# Antibody substitutions against the helix-turn-helix domain of YdiP

This site posed the problem of covering greasy and charged surfaces at once. Tryptophan rings and a leucine lay among glutamates and arginines, so a binder had to pack against hydrocarbon without stranding the polar groups beside it. The target was the AraC/XylS-type helix-turn-helix domain of YdiP, an uncharacterized transcriptional regulator from Escherichia coli.

Target sequence: KDILFYLNNNYREKITLEQLSKKFRASVSYICHEFTKEYRISPINYVIQRRMTEAKWSLTNTELSQAEISWRVGYENVDHFAKLFLRHVGCSPSDYRRQ

Starting antibody Fv, heavy and light variable domains: VH: QVQLQQSDAELVKPGASVKISCKASGYKRKKWLFHWVKQKPEQGLEWIGYIQMKNGETKYNEKFKGKATLTADKSSSTAYMQLNSLTSEDSAVYFCKMGFRQYWGQGTTLTVSS VL: DIVMTQSQKFMSTSLGNRVSVTCKASQNIRRLVAWFQQKPGQSPKTLIYSGKERKSGVPDRFTGSGSGTDFTLTINNVQSEDLAEYFCQQGYYDFWTFGGGTKLEIK

Computed backbone of the complex, before any changes:
Amino acid sequence: KDILFYLNNNYREKITLEQLSKKFRASVSYICHEFTKEYRISPINYVIQRRMTEAKWSLTNTELSQAEISWRVGYENVDHFAKLFLRHVGCSPSDYRRQ
Amino acid sequence: QVQLQQSDAELVKPGASVKISCKASGYKRKKWLFHWVKQKPEQGLEWIGYIQMKNGETKYNEKFKGKATLTADKSSSTAYMQLNSLTSEDSAVYFCKMGFRQYWGQGTTLTVSS
Amino acid sequence: DIVMTQSQKFMSTSLGNRVSVTCKASQNIRRLVAWFQQKPGQSPKTLIYSGKERKSGVPDRFTGSGSGTDFTLTINNVQSEDLAEYFCQQGYYDFWTFGGGTKLEIK
């Protein structure tokens, strides 16, 4: 629960399992097992999903460019962001904005 | 070209309310956020909040909750800001602004004088 | 909240000189900073967005630089029409915060 709250408030920044292990004073294995057991998704994949949710909001509610949105949600490389968006959302950022 | 035209300057008494308008023309997407910004003469710019023209979704700076109410009329592409319970601290120029990189209204000067 | 700090409130220069206006963000905002020019009685005018992207119609003597927390607006070959107040803004979140402004004067 505390880990979920932390991820929801920090998803824009680099998050590693090592950082979580140190912050919550538990092994990487324990964190991954318990988080996945509880939420049915790994902590890192949860961060990706949360970033994509924010990207969807930005695409529909702002005139920000794809590059600006990628930076805003934690990706330096816009092409990488676009590939992740396609994989996780099922369409390109451009197509999503046109809906 | 996108233009934002704000309503005229207002001179009002303490305790009153005022409604400032911001009409957009020349834009084709109705999903843009209309932001409102306050500027006092010797102070910087302060973000008040935004309204989404299409669906009426709002977000407020905590400092302005209860003071400002944002509404919109998408048929006329006009955003409104109502300021309640006016005091001299509300005397300022108020700007509407569309988008991050973007279009500013010309400003509406509000003077609250006893 | 993200605080944008412009530590110099006033700067003086001579025509033709180069000046730099600085802005510091309280946290990493990547390149999501904008710079505005405001002359007395006028609304702000966008000069630079996304760190270094010059808005159409802005002279090339205005340049932006920086990423992360430290940002600079540089004005080369200062001209009389550049005498104004300059503000930075973060666009990292859907709420906005602005720097306190830097007034540029000729001495």

No experiment stands behind these structures or binding outcomes; all are computed predictions.

Numbering runs sequentially along each chain and follows no antibody scheme. Residues marked heavy or light belong to the binder, and all others to the target. Each step changed the incumbent, the best design up to that point.

## Light L32K

Light L32, in CDR-L1, packed against target E68, W71 and R72. Following its substitution with lysine, the binder was predicted to bind less tightly, and the starting design stayed. The variant had no reliable pose. Although E68 offered an opposite charge, lysine probably fitted poorly between a tryptophan ring and a positive arginine.

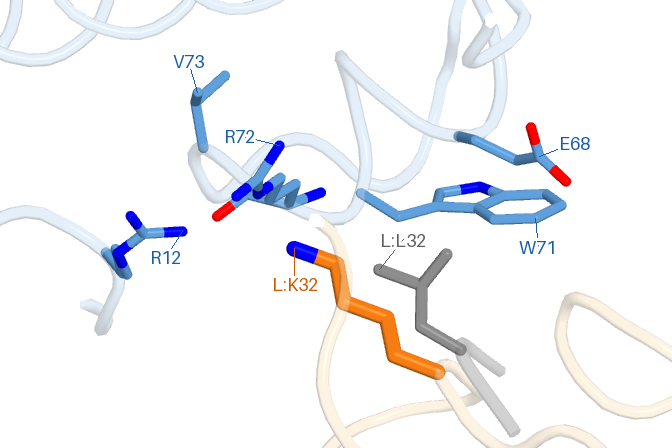
Light L32K is overlaid on the earlier pose, with the old side chain gray, the new one orange and target R12, E68, W71, R72 and V73 blue. The close-ups each come from a single predicted structure, whose polar contacts are dashed; only those that persist from model to model count as bonds in the text.

## Heavy R101L

Heavy R101, in CDR-H3, hydrogen-bonded to the backbone of target E63. The modelled interaction suffered when leucine took its place. No trustworthy pose emerged, but leucine's lack of a side-chain donor or positive charge plausibly mattered beside an acidic stretch.

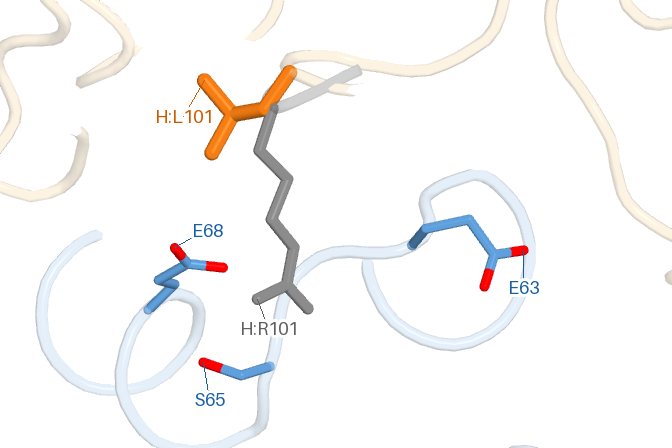
Heavy R101L is overlaid on the earlier pose near target E63, S65 and E68.

## Light S50K

Light S50, in CDR-L2, made a hydrogen bond to target E68. Introducing lysine brought a decline in predicted binding and left the pose uncertain. Lysine can pair with glutamate, but it was probably too long for a spot that serine already reached.

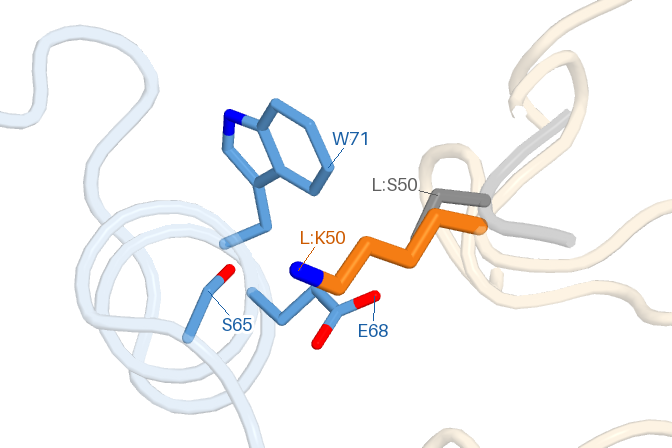
Light S50K is superimposed on the earlier pose beside target S65, E68 and W71.

## Light N28S

Light N28, in CDR-L1, only grazed target E13. With serine swapped in, the binder was expected to bind much like the incumbent, which was retained. Serine made no lasting contact, while nearby light R30 gained packing on G74 and a salt bridge to E76. The position seemed too peripheral to matter much.

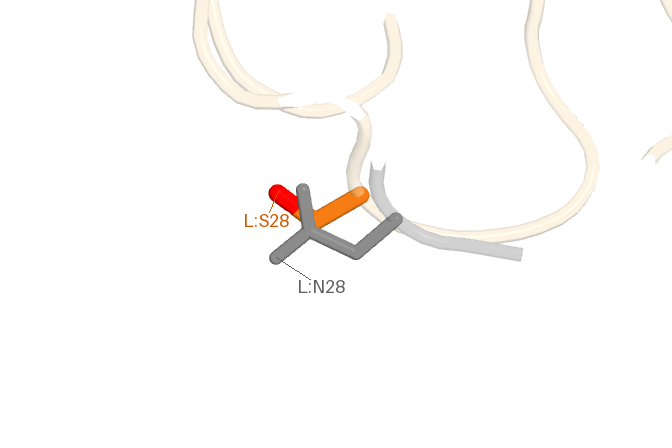
Light N28S is shown with no target residue near enough to draw.

## Light D94P

Light D94, in CDR-L3, rested against target W57. Following the proline substitution, predicted binding was about as tight as before, and the incumbent stayed. Proline merely brushed R72, while heavy W32 gained packing on T62 and the heavy F100 backbone bonded to E63. Either the aspartate contributed little or those gains offset its loss.

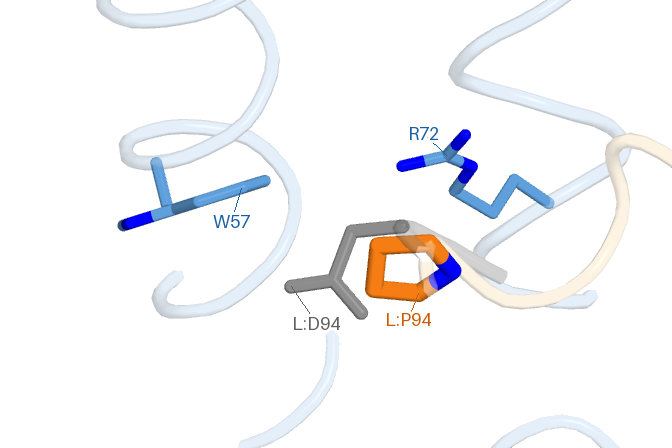
Light D94P is shown with target W57 and R72.

## Heavy R101I

This step put isoleucine in place of heavy R101, the arginine bonded to the target's E63 backbone. The computed interaction suffered, and the variant could not be placed with confidence. Like leucine, isoleucine offered only hydrocarbon to a region that apparently needed a polar partner.

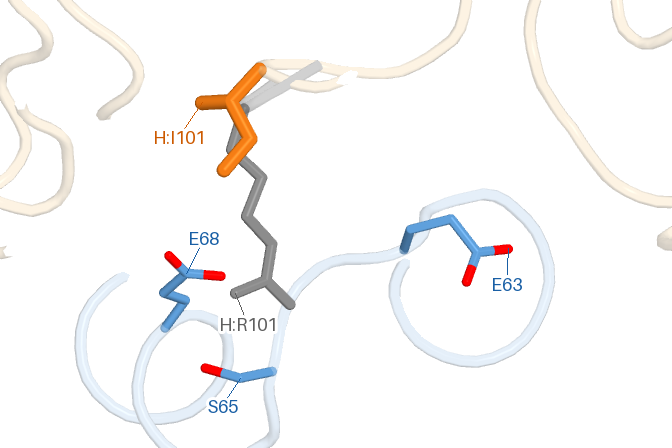
Heavy R101I is laid onto the earlier pose near target E63, S65 and E68.

## Light S50V

Valine replaced light S50, whose hydroxyl bonded to target E68. The result was a decline in predicted binding, with no dependable pose. Valine is compact but cannot make that bond. Together with the lysine result, this suggested a need for both small size and polarity.

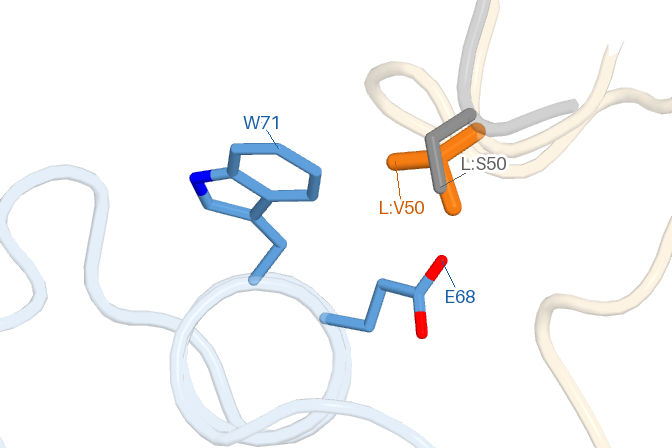
Light S50V is overlaid on the earlier pose beside target E68 and W71.

## Light Y92Q

Light Y92, in CDR-L3, packed on target R12 and R72, bonded to both through its backbone, and also hydrogen-bonded to E13. With glutamine there, the design ended up a weaker predicted binder whose pose was unresolved. Glutamine kept hydrogen-bonding ability but gave up the ring, probably the better surface for arginines to lie against.

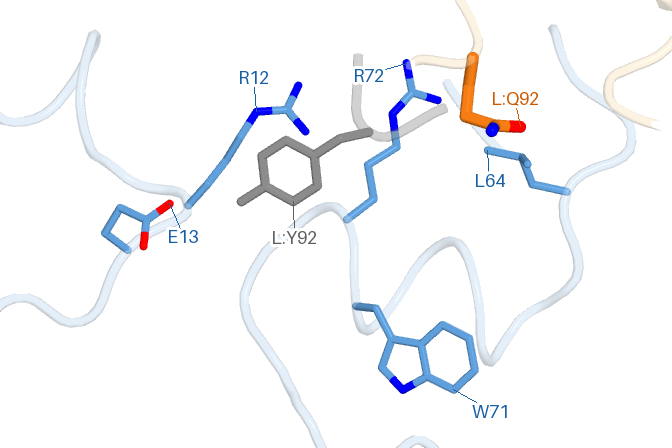
Light Y92Q is superimposed on the earlier pose among target R12, E13, L64, W71 and R72.

## Heavy R101D

Aspartate reversed the charge of heavy R101, which had bonded to the backbone of target E63. Following this substitution, the binder was expected to bind less tightly. No convincing pose was found, though repulsion from E63 and E68 was plausible. All the replacements tried here removed a long, positive hydrogen-bond donor, the simplest explanation for their shared result.

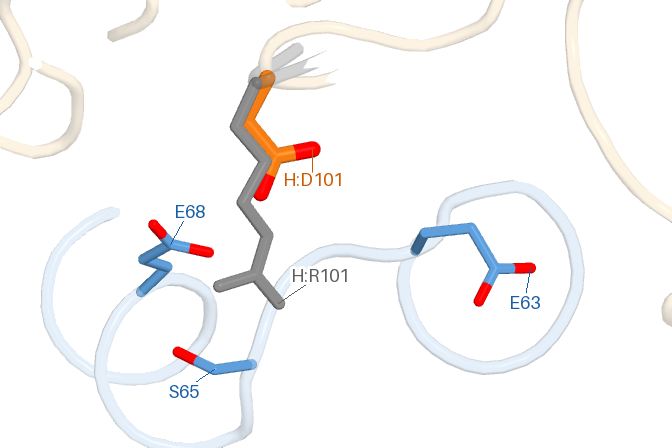
Heavy R101D is overlaid on the earlier pose with target E63, S65 and E68.

## Light R30L

Light R30, in CDR-L1, bonded to the target's R12 backbone, formed a salt bridge with E13 and packed on W71. The predicted interaction suffered with leucine in its place, and the pose became doubtful. Leucine might have covered the tryptophan, but could supply neither polar contact.

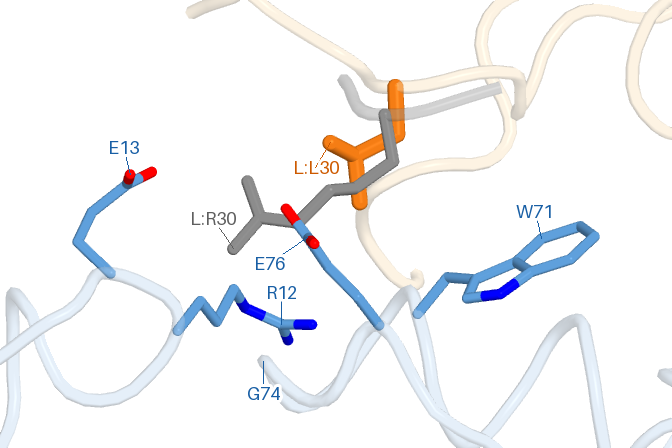
Light R30L is shown with target R12, E13, W71, G74 and E76.

## Light Y92F

Phenylalanine removed only the hydroxyl from light Y92, which lay against target R12 and R72 and bonded to E13. Introducing it improved predicted binding, and the variant became the incumbent. The ring still packed on both arginines and the backbone bond to R72 survived, while the hydrogen bonds to E13 and R12 went. The ring therefore seemed to be the valuable part. The hydroxyl may have cost more to strip of water than its bonding repaid.

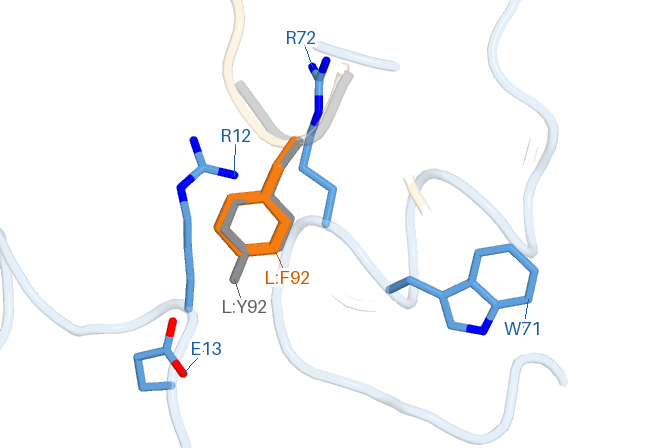
Light Y92F is shown among target R12, E13, W71 and R72.

## Light G91Y

Light G91, in CDR-L3, had no side chain and contributed a backbone hydrogen bond to target R72. With tyrosine swapped in, the design ended up a far stronger predicted binder, and light G91Y+Y92F became the incumbent.

Tyrosine kept the backbone bond, packed on L64 and E68, and hydrogen-bonded to E68. It probably filled vacant space with a ring for the greasy surface and a hydroxyl for the carboxylate. Elsewhere, heavy F100 gained packing on T62 and light R30 a salt bridge to E76. The gain came despite light R30 and light Y93 losing their bonds with R12 and R72 respectively, and light D94 leaving W57 and nearing the like-charged E54.

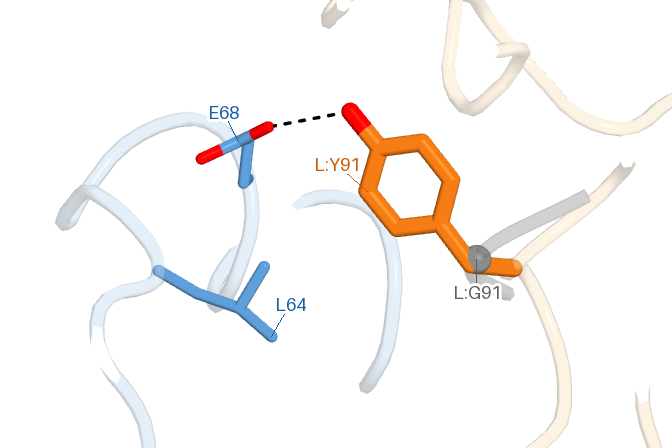
Light G91Y is shown beside target L64 and E68.

## Light Y93F

Light Y93, in CDR-L3, packed on target R12. Following its substitution with phenylalanine, the binder was predicted to hold about as tightly as the incumbent, which stayed. The ring still met R12, so the hydroxyl appeared dispensable. Light R30 traded E76 for E13 and the R12 backbone, among other shifts with no apparent net effect.

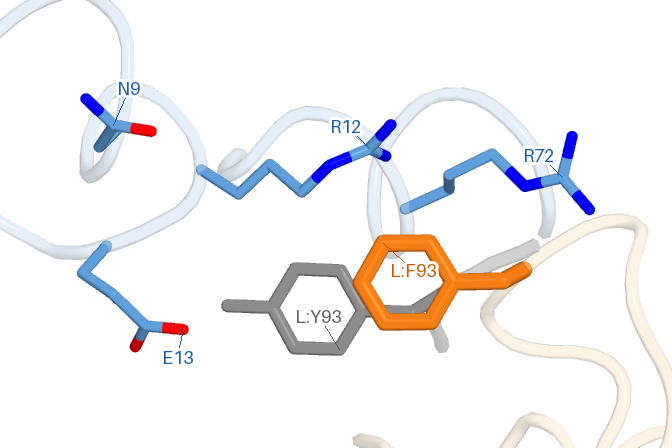
Light Y93F is shown with target N9, R12, E13 and R72.

## Heavy Q52N

Heavy Q52, in CDR-H2, hydrogen-bonded to target N61. The modelled interaction was essentially unaffected by shortening it to asparagine, and glutamine was kept. The shorter amide still bonded to N61, as heavy K54 now did too, suggesting that either length could serve.

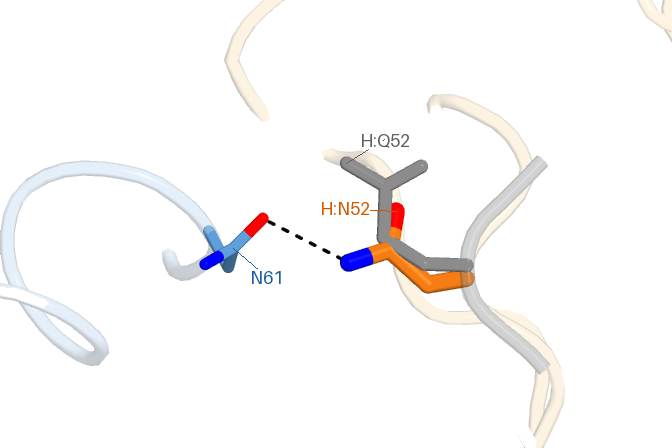
Heavy Q52N is shown beside target N61.

## Heavy W32G

Heavy W32, in CDR-H1, packed on target E63. Introducing glycine produced no real shift in predicted binding, and tryptophan stayed. Glycine scarcely reached N61, and heavy F100 and heavy R101 lost their backbone bonds to E63. Meanwhile, light R30 regained R12 and E13, and light F92 added packing on R72. The large ring was apparently expendable, perhaps because the light chain compensated.

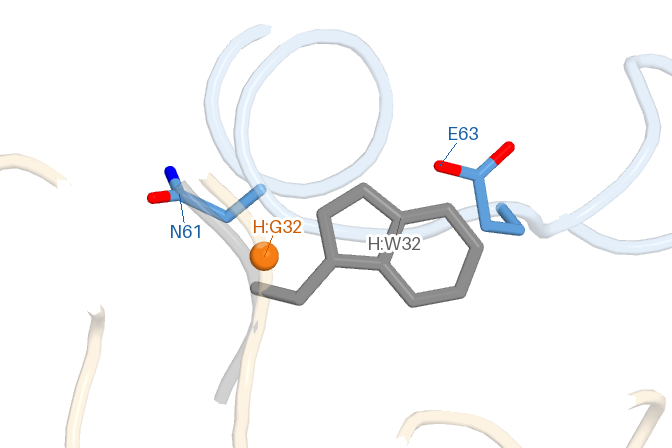
Heavy W32G is shown with target N61 and E63.

## Light L32F

Phenylalanine enlarged light L32, which sat against target E68, W71 and R72. The design ended up a far weaker predicted binder, and leucine stayed. The ring touched the same residues, but light R30 lost its packing on W71 and its salt bridge to E76. New contacts from heavy K31 to T60 and Q99, and from light R30 to R12, did not make up the difference. The contacts alone hardly explained so large a drop, though crowding was plausible. With the lysine result, it pointed to a snug space suited to a medium aliphatic side chain.

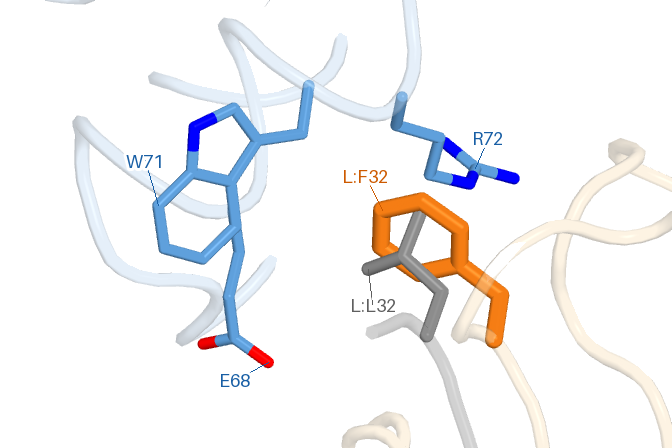
Light L32F is shown against target E68, W71 and R72.

## Light Y93I

Isoleucine replaced the ring of light Y93, which lay on target R12. Following this substitution, the binder was predicted to bind more tightly, and light G91Y+Y92F+Y93I became the incumbent.

Isoleucine itself only skimmed R12 and R72. Light R30 gave up E76 for a salt bridge to E13 and hydrogen bonds to the R12 and W71 backbones, while heavy F100 left T62. Most of this also occurred with phenylalanine, without benefit, but the W71 bond did not. The smaller, branched side chain may have helped indirectly by letting neighbouring loops settle.

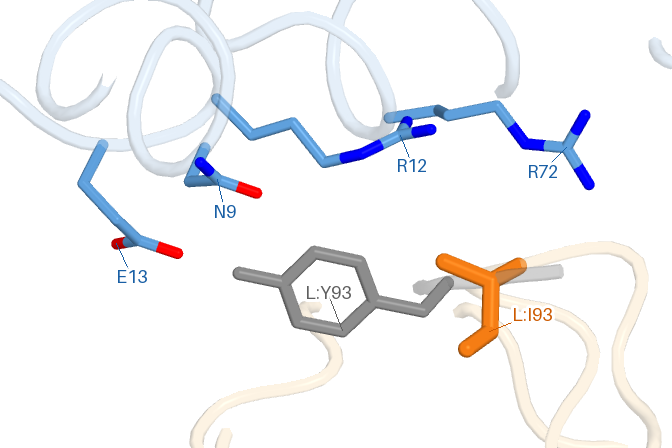
Light Y93I is shown with target N9, R12, E13 and R72.

## Light F92W

Tryptophan replaced light F92, which packed on target R12 and R72 and bonded to R72 through its backbone. The computed interaction suffered, and phenylalanine stayed. The larger ring reached W71 as well as both arginines, but the backbone bond to R72 disappeared, as did light R30's bond to the W71 backbone. The extra bulk probably disturbed both.

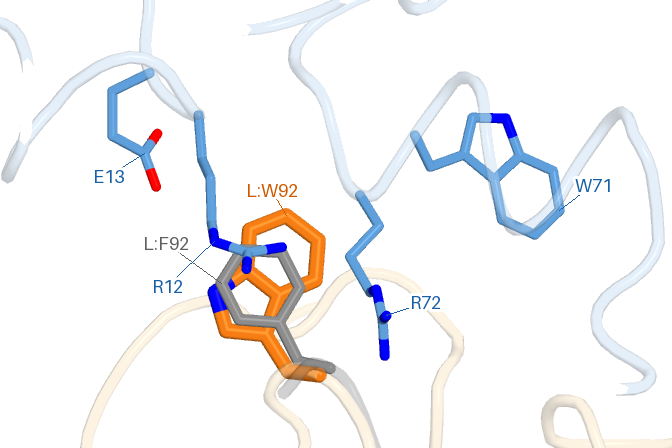
Light F92W is shown among target R12, E13, W71 and R72.

## The resulting design

The best design was light G91Y+Y92F+Y93I, with adjacent substitutions in CDR-L3 and an unchanged heavy chain. It had a confidently modelled interface and was predicted to bind far better than the start.

Final sequences: VH: QVQLQQSDAELVKPGASVKISCKASGYKRKKWLFHWVKQKPEQGLEWIGYIQMKNGETKYNEKFKGKATLTADKSSSTAYMQLNSLTSEDSAVYFCKMGFRQYWGQGTTLTVSS VL: DIVMTQSQKFMSTSLGNRVSVTCKASQNIRRLVAWFQQKPGQSPKTLIYSGKERKSGVPDRFTGSGSGTDFTLTINNVQSEDLAEYFCQQYFIDFWTFGGGTKLEIK

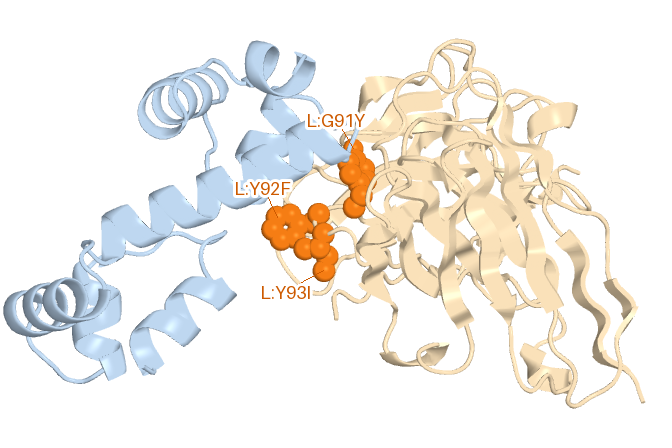
The whole final complex is shown with the target pale blue, the binder pale orange and the side chains that differ from the start as orange spheres.

## What this target wanted

The predictions favored a close light-chain fit around target E68, W71 and R72. That meant tyrosine at light 91 to cover L64 and bond to E68, phenylalanine at light 92 against R12 and R72, leucine at light 32, and a small hydroxyl at light 50. Isoleucine was preferred to an aromatic ring at light 93, despite making little contact.

They also favored arginines facing the acidic patches. Light R30 engaged E13 and W71, while heavy R101 met E63 and, in the final model, formed a salt bridge with E68. Light 28, light 94, heavy 32 and heavy 52 tolerated the substitutions tried. Heavy L33, Y50 and F100 packed around target W57, N61 and L64 but went untested.

The predictions argued against replacing either of those arginines with hydrocarbon, putting acid at heavy 101, or putting lysine at light 32 or light 50 merely because a glutamate lay nearby. They also disfavored valine at light 50, losing the ring at light 92, and adding bulk at light 32 or light 92. A larger side chain paid off only at light 91, where glycine appeared to have left room.